The target was internal virion protein B from Hyphomicrobiales.

Target sequence: MCDPITMMVSSFAIGAVQTGMEFIGAQQQAKQQNDMVRQNQRAANENLVREYADVQTRQIQEEDAAAAQKQDLSREARAARATTMAAAGEAGVSGLSVDALLADVYGKEATAKDRISQNTGFTTANLTREMDGLKAKAKDRINSMPWASGPSPFAAALKIGGIGLNSYSKYKPTE

Starting binder: SPPELERAVIRFARRAARRFARFLREHDGNPSRSEYRRFLAELFREVAESYEPDEVAAILLLFPT

This is the structural model for those sequences.
């Protein structure tokens, strides 16, 4: 079996370019027209680049904040379980009632972490939709450009690049 | 222009493949989702510094969300 790294690198072409970057026939490559389109779109593309980077940064900040909150919950739950076990030891109590108390602490920890994950998921999904919108703007600008007729090496290169970056999302284990 | 955009995308694809392979090795083939998003953000920032805005827009279509 090829190792996972080799498989992911070798599958570095696809699928991310299903956005319609497949060859768009261009009737004429007029240099003057292409230069005018690039000049007219430069400010918009600069804004798009900044906006996309800002959304990526916000997603990372939201996930980091959620991870920190989950770490706090883990510390609190460990302390609660230790207190529960210490109290049971002092009272000479064991068995089902201690198990029920510990199960309750584990259950509350799981519920609180699920709530954080849900809220974070909602927020990052909104940010993903913003990134999708920015990609759609980029796609519209690229699709408005004239291309040579016939299949383009550009489409093949985009497929190669897309597979590489997207292959992780297929293999990422559930967190 | 399309030829300039093609060259930029091809250059990016080669660089991204090398960077992604290194990223996977550094994480034993099992990075977390947060590590992967951080890798993508770092890669995009590097692209934004190295390419013209219209080239970045074309490259952006290769980035997953």

All structures and binding effects described here were computed, not observed in experiments.

## Step 1: R25S, R38L, L43V, V56Y

In this binder, R25S, R38L, L43V and V56Y were predicted to reduce binding greatly relative to the reference, the best design so far and initially the starting sequence. The variant could not be placed reliably on the target. Binder R38, in helix 2, had formed a salt bridge with target D64, which leucine cannot do, and V56Y put a large ring where valine had met target V49. Either may have contributed, while positions 25 and 43 had made no lasting contact.

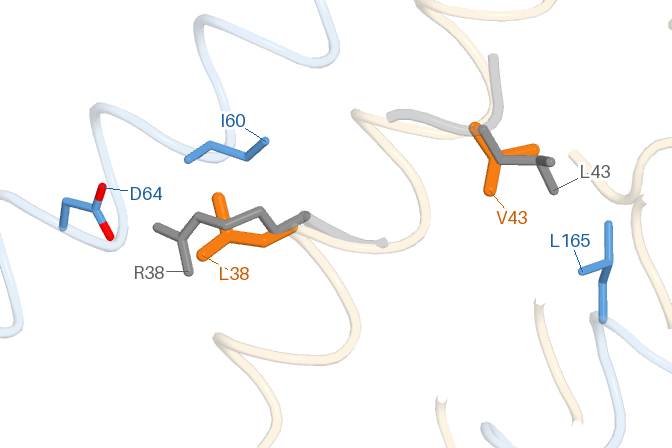
R38L and L43V are overlaid on the earlier pose near target I60, D64 and L165, with old side chains gray, new ones orange and target residues blue. Each close-up shows one of several predicted models, with close polar atoms joined by dashes; the discussion ignores those that don't recur across predictions.

## Step 2: L5S, V9M, F20A, S34K

As for L5S, V9M, F20A and S34K, the binder ended up with far worse predicted binding. Its position on the target became uncertain. In helix 1, V9 had rested against target F154 and A157, and F20 against target G164 and Y168. Shrinking F20 and making L5 polar removed hydrophobic surface, a plausible cost.

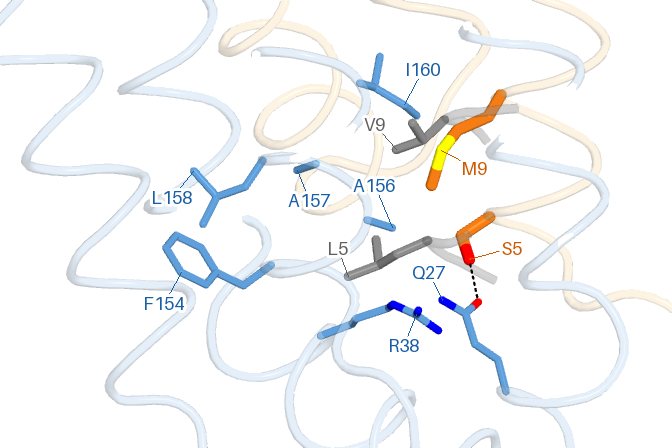
V9M and L5S are shown near target F154, A157 and L158.

## Step 3: L24Y, S34N, P53K, L61W

The variant with L24Y, S34N, P53K and L61W was set against the reference, and its modelled binding was far inferior. No dependable binding mode emerged. In helix 3, P53 had touched target R42, N45 and E46, and L61 had fitted against target A138, K139 and I142. A flexible lysine and a bulky tryptophan may have suited these sites poorly.

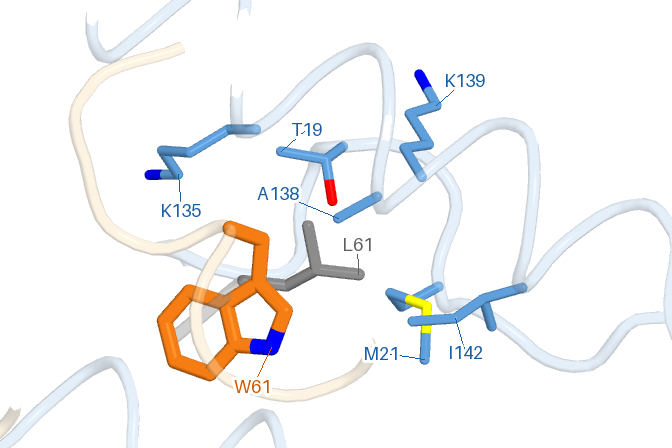
L61W is overlaid on the earlier pose near target A138, K139 and I142.

## Step 4: A13F, S34H, R37I, V56I

For the variant with A13F, S34H, R37I and V56I, binding was expected to be much weaker than the reference's. Its placement was unresolved, leaving only the old contacts as a guide. R37I removed the positive charge that had paired helix 2 with target E63, and A13F added a ring where alanine had only grazed the target.

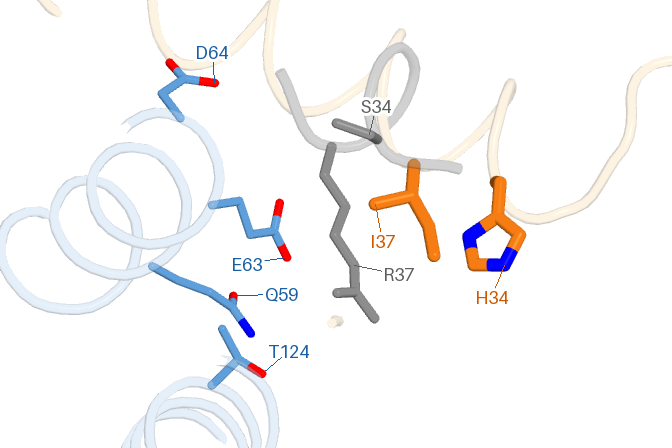
R37I and S34H are shown near target Q59, E63 and D64.

## Step 5: E4W, E52W, F63W

Together, E4W, E52W and F63W sharply reduced predicted binding. Binder E4 and E52 had formed salt bridges with target R38 and R42, respectively, and neither replacement held a lasting contact. W63 kept the backbone hydrogen bond to target K135 and reached target Y52, but this apparently could not offset the lost charge pairs.

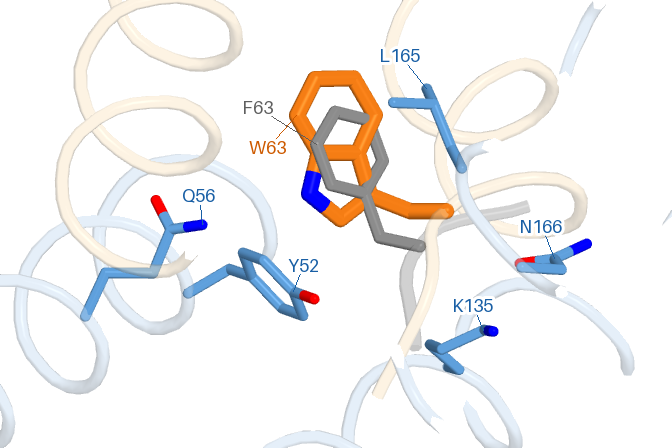
F63W is shown near target Y52 and K135.

## Step 6: F20Y, A48R, A57V

With F20Y, A48R and A57V, the binder ended up binding better in the prediction. In helix 3, A57 had only skimmed the target, whereas the larger valine nestled against target N45, L48, A138 and I142. In helix 2, R48 lay along target V49 and A53, presumably using its hydrocarbon stem. The binder shifted, and position 20 traded target G164 and Y168 for M8. Fuller packing may explain the gain, though no mutation was tested alone. All three were carried into the new reference.

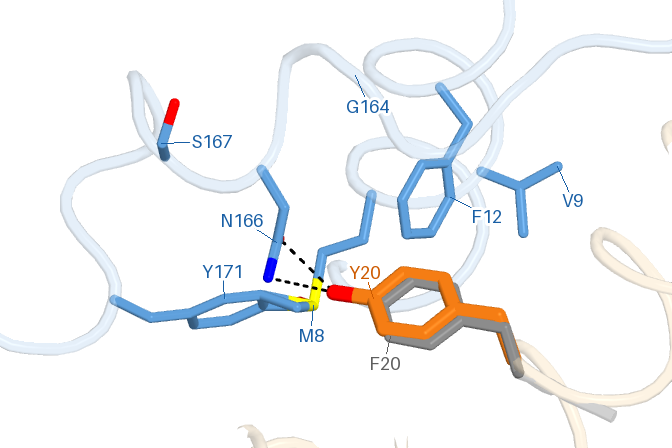
F20Y is shown near target M8, G164 and Y171.

## Step 7: A17R, D54E, V56Q

Set against the reference, the variant with A17R, D54E and V56Q was essentially indistinguishable in predicted binding. Binder R17 and E54 made only glancing contacts, as their predecessors had, and Q56 preserved valine's contact with target V49. A shift in pose brought binder A58 onto target F154 but cost some helix 1 contacts. The mutations were not kept.

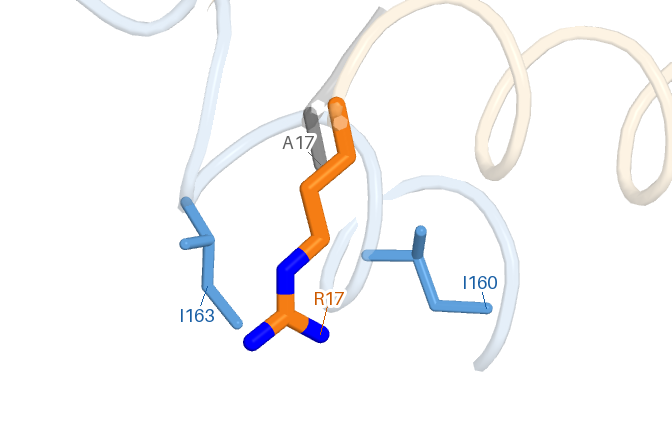
A17R is shown near target I160 and I163.

## Step 8: E52T, V56Q, L60I

For the variant with E52T, V56Q and L60I, we would have expected weaker binding than the reference's. Neutral T52 lost the salt bridge to target R42. I60 stayed on target Y52 but exchanged A138 for V49 and K135 as the binder moved. Since V56Q had appeared tolerated in step 7, the other two mutations were likelier causes.

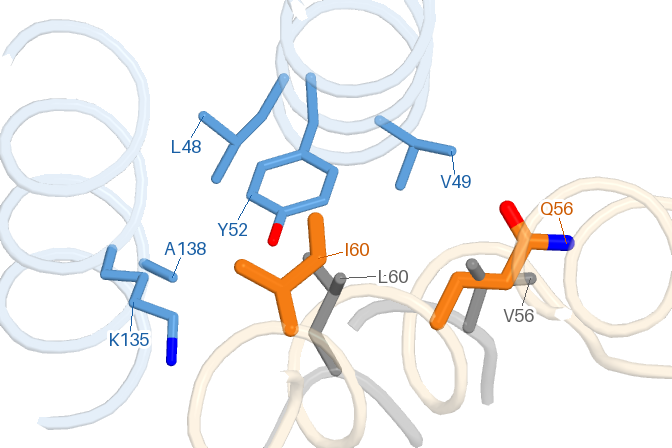
L60I and V56Q are shown near target V49, Y52 and K135.

## Step 9: P2K, R14E, L40G

In this binder, P2K, R14E and L40G were predicted to reduce binding severely. The contacts offered little explanation: K2 still met target W147 and added its neighbours, while E14 still met target I160. L40 had hardly touched the target, so glycine may instead have destabilized helix 2 or the binder's core.

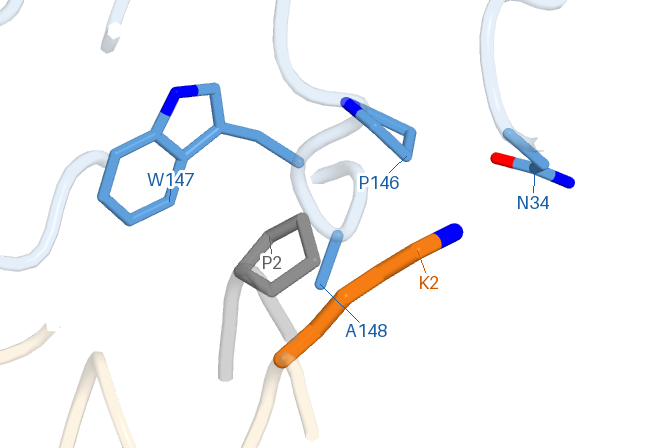
P2K is shown near target P146, W147 and A148.

## Step 10: E52D, V57A, L60I, T65Q

As for E52D, V57A, L60I and T65Q, modelled binding ended up worse. The shorter D52 kept its charge but no longer bridged to target R42, although binder D54 took up that pairing. Returning position 57 to alanine gave up target L48, A138 and I142. I60 repacked as in step 8, and the terminal Q65 hydrogen-bonded to target Y52 instead of D132. The losses suggested that side-chain reach mattered at binder positions 52 and 57.

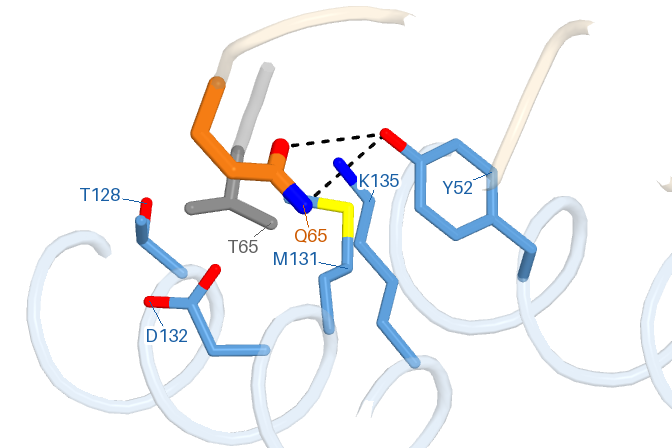
T65Q is shown near target Y52, M131 and D132.

## Step 11: V9Q, A17R, S34Q, R38K

When the variant with V9Q, A17R, S34Q and R38K was compared with the reference, its predicted binding was superior. Binder S34 had hydrogen-bonded to target E63. The longer glutamine lay against E63 and hydrogen-bonded to target D64 and the backbone of I60, while binder K38 preserved the salt bridge to D64.

The pose shifted, with binder Q9 only brushing target F154 and binder E4 regaining its salt bridge to target R38. Binder R17 now lay against target Y168 and made a backbone hydrogen bond with it. It had done neither in step 7, so its role seemed to depend on the accompanying changes. All four mutations passed into the new reference.

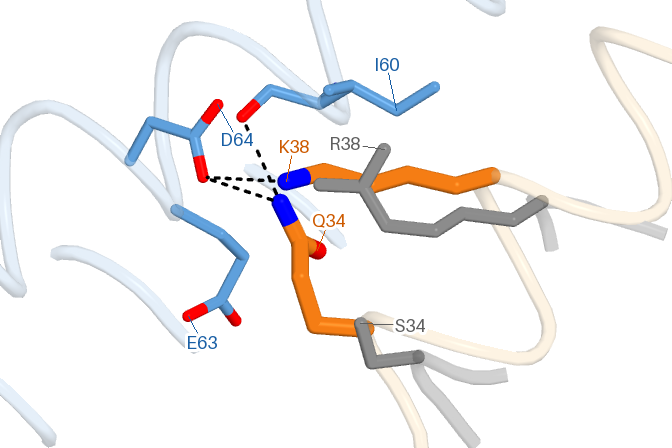
S34Q and R38K are shown near target I60, E63 and D64.

## Step 12: R33D, P53E, V56A, L61F

With R33D, P53E, V56A and L61F, binding was expected to fall far below the reference's. The complex could not be modelled with confidence. Three mutations altered helix 3 contacts: P53E put an acid near target E46, V56A shortened the side chain facing target V49, and L61F placed a ring by target A138 and K139. Their effects could not be separated.

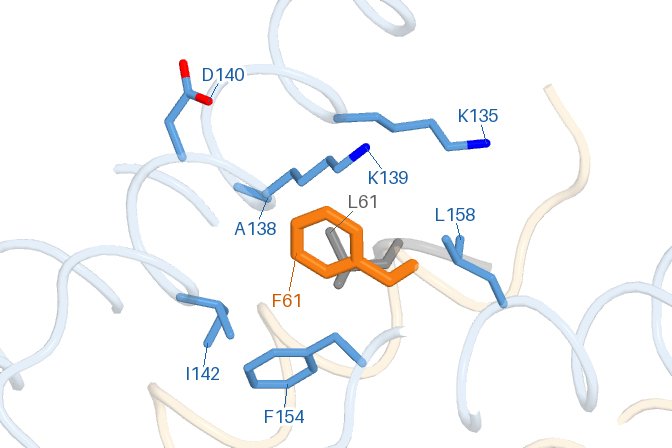
L61F is overlaid on the earlier pose near target A138, K139 and I142.

## Step 13: P2V, S32I, L61Y

The mutations P2V, S32I and L61Y reduced predicted binding. Binder V2 kept target W147 but lost P153, and I32 touched target T174. Y61 left target A138 and reached F154 and A157. As the binder moved, its E4 salt bridge and its L5 contact with target I142 disappeared, perhaps because the larger ring did not fit the original arrangement.

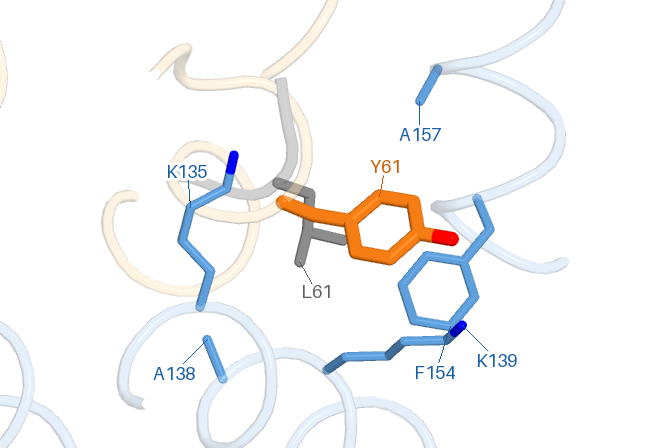
L61Y is shown near target A138, K139, F154 and A157.

## Step 14: L40F, R48Y, V56T

With L40F, R48Y and V56T, the binder ended up with much poorer computed binding. No trustworthy pose was obtained. Binder R48 and V56 had both touched target V49, and a rigid ring and a polar hydroxyl may have disturbed that packing. F40 might also have crowded the binder's core.

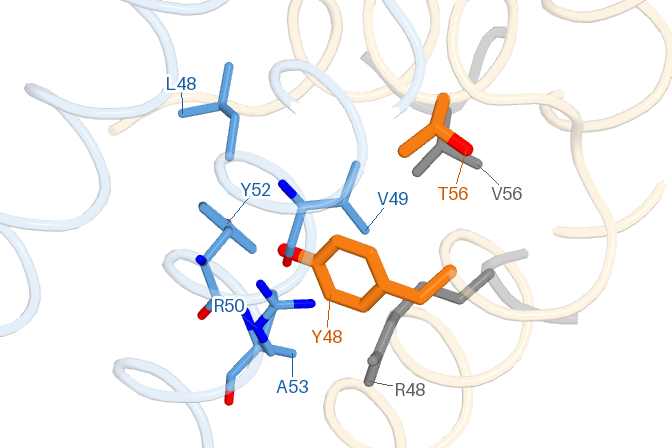
R48Y and V56T are overlaid on the earlier pose near target V49, Y52 and A53.

## Step 15: L5V, Q34M, K38H

Against the reference, the variant with L5V, Q34M and K38H was predicted to be inferior in binding. The shorter V5 lost leucine's contacts with target I142, W147 and F154. Binder M34 and H38 still touched the target around I60 to D64, but the hydrogen bonds and salt bridge made by their predecessors were gone. Mere contact with this acidic patch seemed a poor substitute for polar pairing.

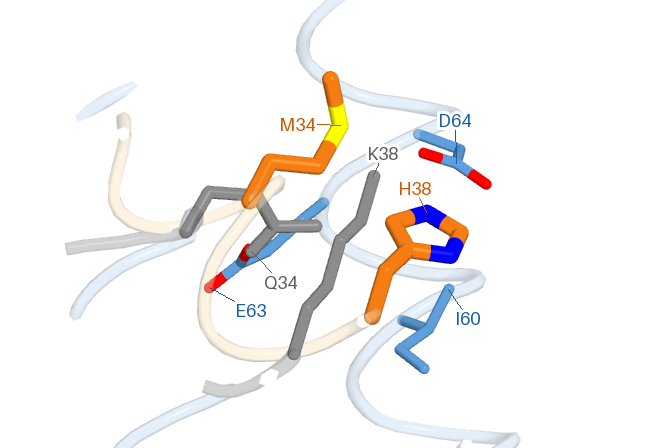
Q34M and K38H are shown near target I60, E63 and D64.

## Step 16: Y20F, F44E, R48K, L62K

For the variant with Y20F, F44E, R48K and L62K, we would have expected far weaker binding. Its docking was unreliable. Binder F44 had covered target V49, Y52, A53 and Q56, so a charge on that largely nonpolar surface was the leading suspect. L62K added another charge near target L165, while Y20F and R48K were more conservative.

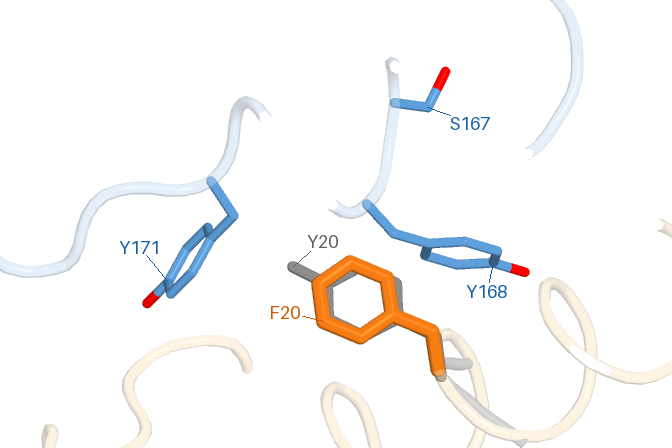
Y20F is overlaid on the earlier pose near target Y168 and Y171.

## The final design

The best design came from step 11 and carried V9Q, A17R, F20Y, S34Q, R38K, A48R and A57V. It had a confidently modelled interface and was predicted to bind far better than the starting binder.

Final binder: SPPELERAQIRFARRARRRYARFLREHDGNPSRQEYRKFLAELFREVRESYEPDEVVAILLLFPT

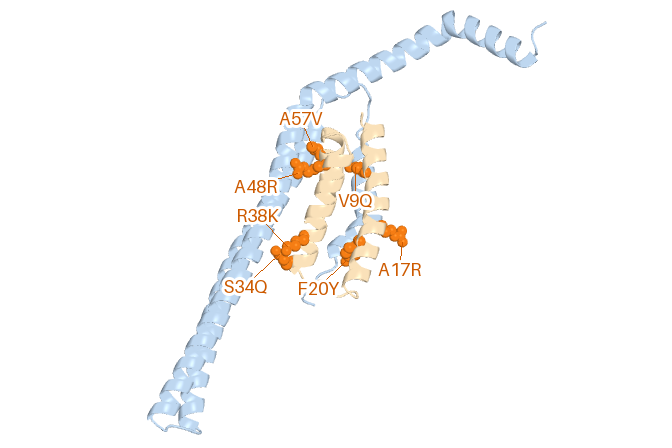
The final complex is shown with the target pale blue, the binder pale orange and the mutated side chains as orange spheres.

Because mutations always came in groups, preferences at single positions remained inferences. The predictions favored a nonpolar centre, with binder F44 and the stem of R48 over target V49 and A53, and medium-sized aliphatic residues at binder positions 56, 57, 60 and 61. Valine at 57 reached target L48, A138 and I142, and glutamine appeared tolerable at 56. Along helix 1, binder L5 met target I142, W147 and F154, while binder R17 and Y20 met target Y168.

Around this centre, the predictions favored complementary polar groups: glutamine at binder position 34 and positive residues at 37 and 38 for target E63 and D64, and glutamates at binder positions 4 and 52 for target R38 and R42. They disfavored variants that removed these pairings, put aromatic rings at binder position 61, replaced P53 or F44 with charged residues, or introduced glycine at position 40.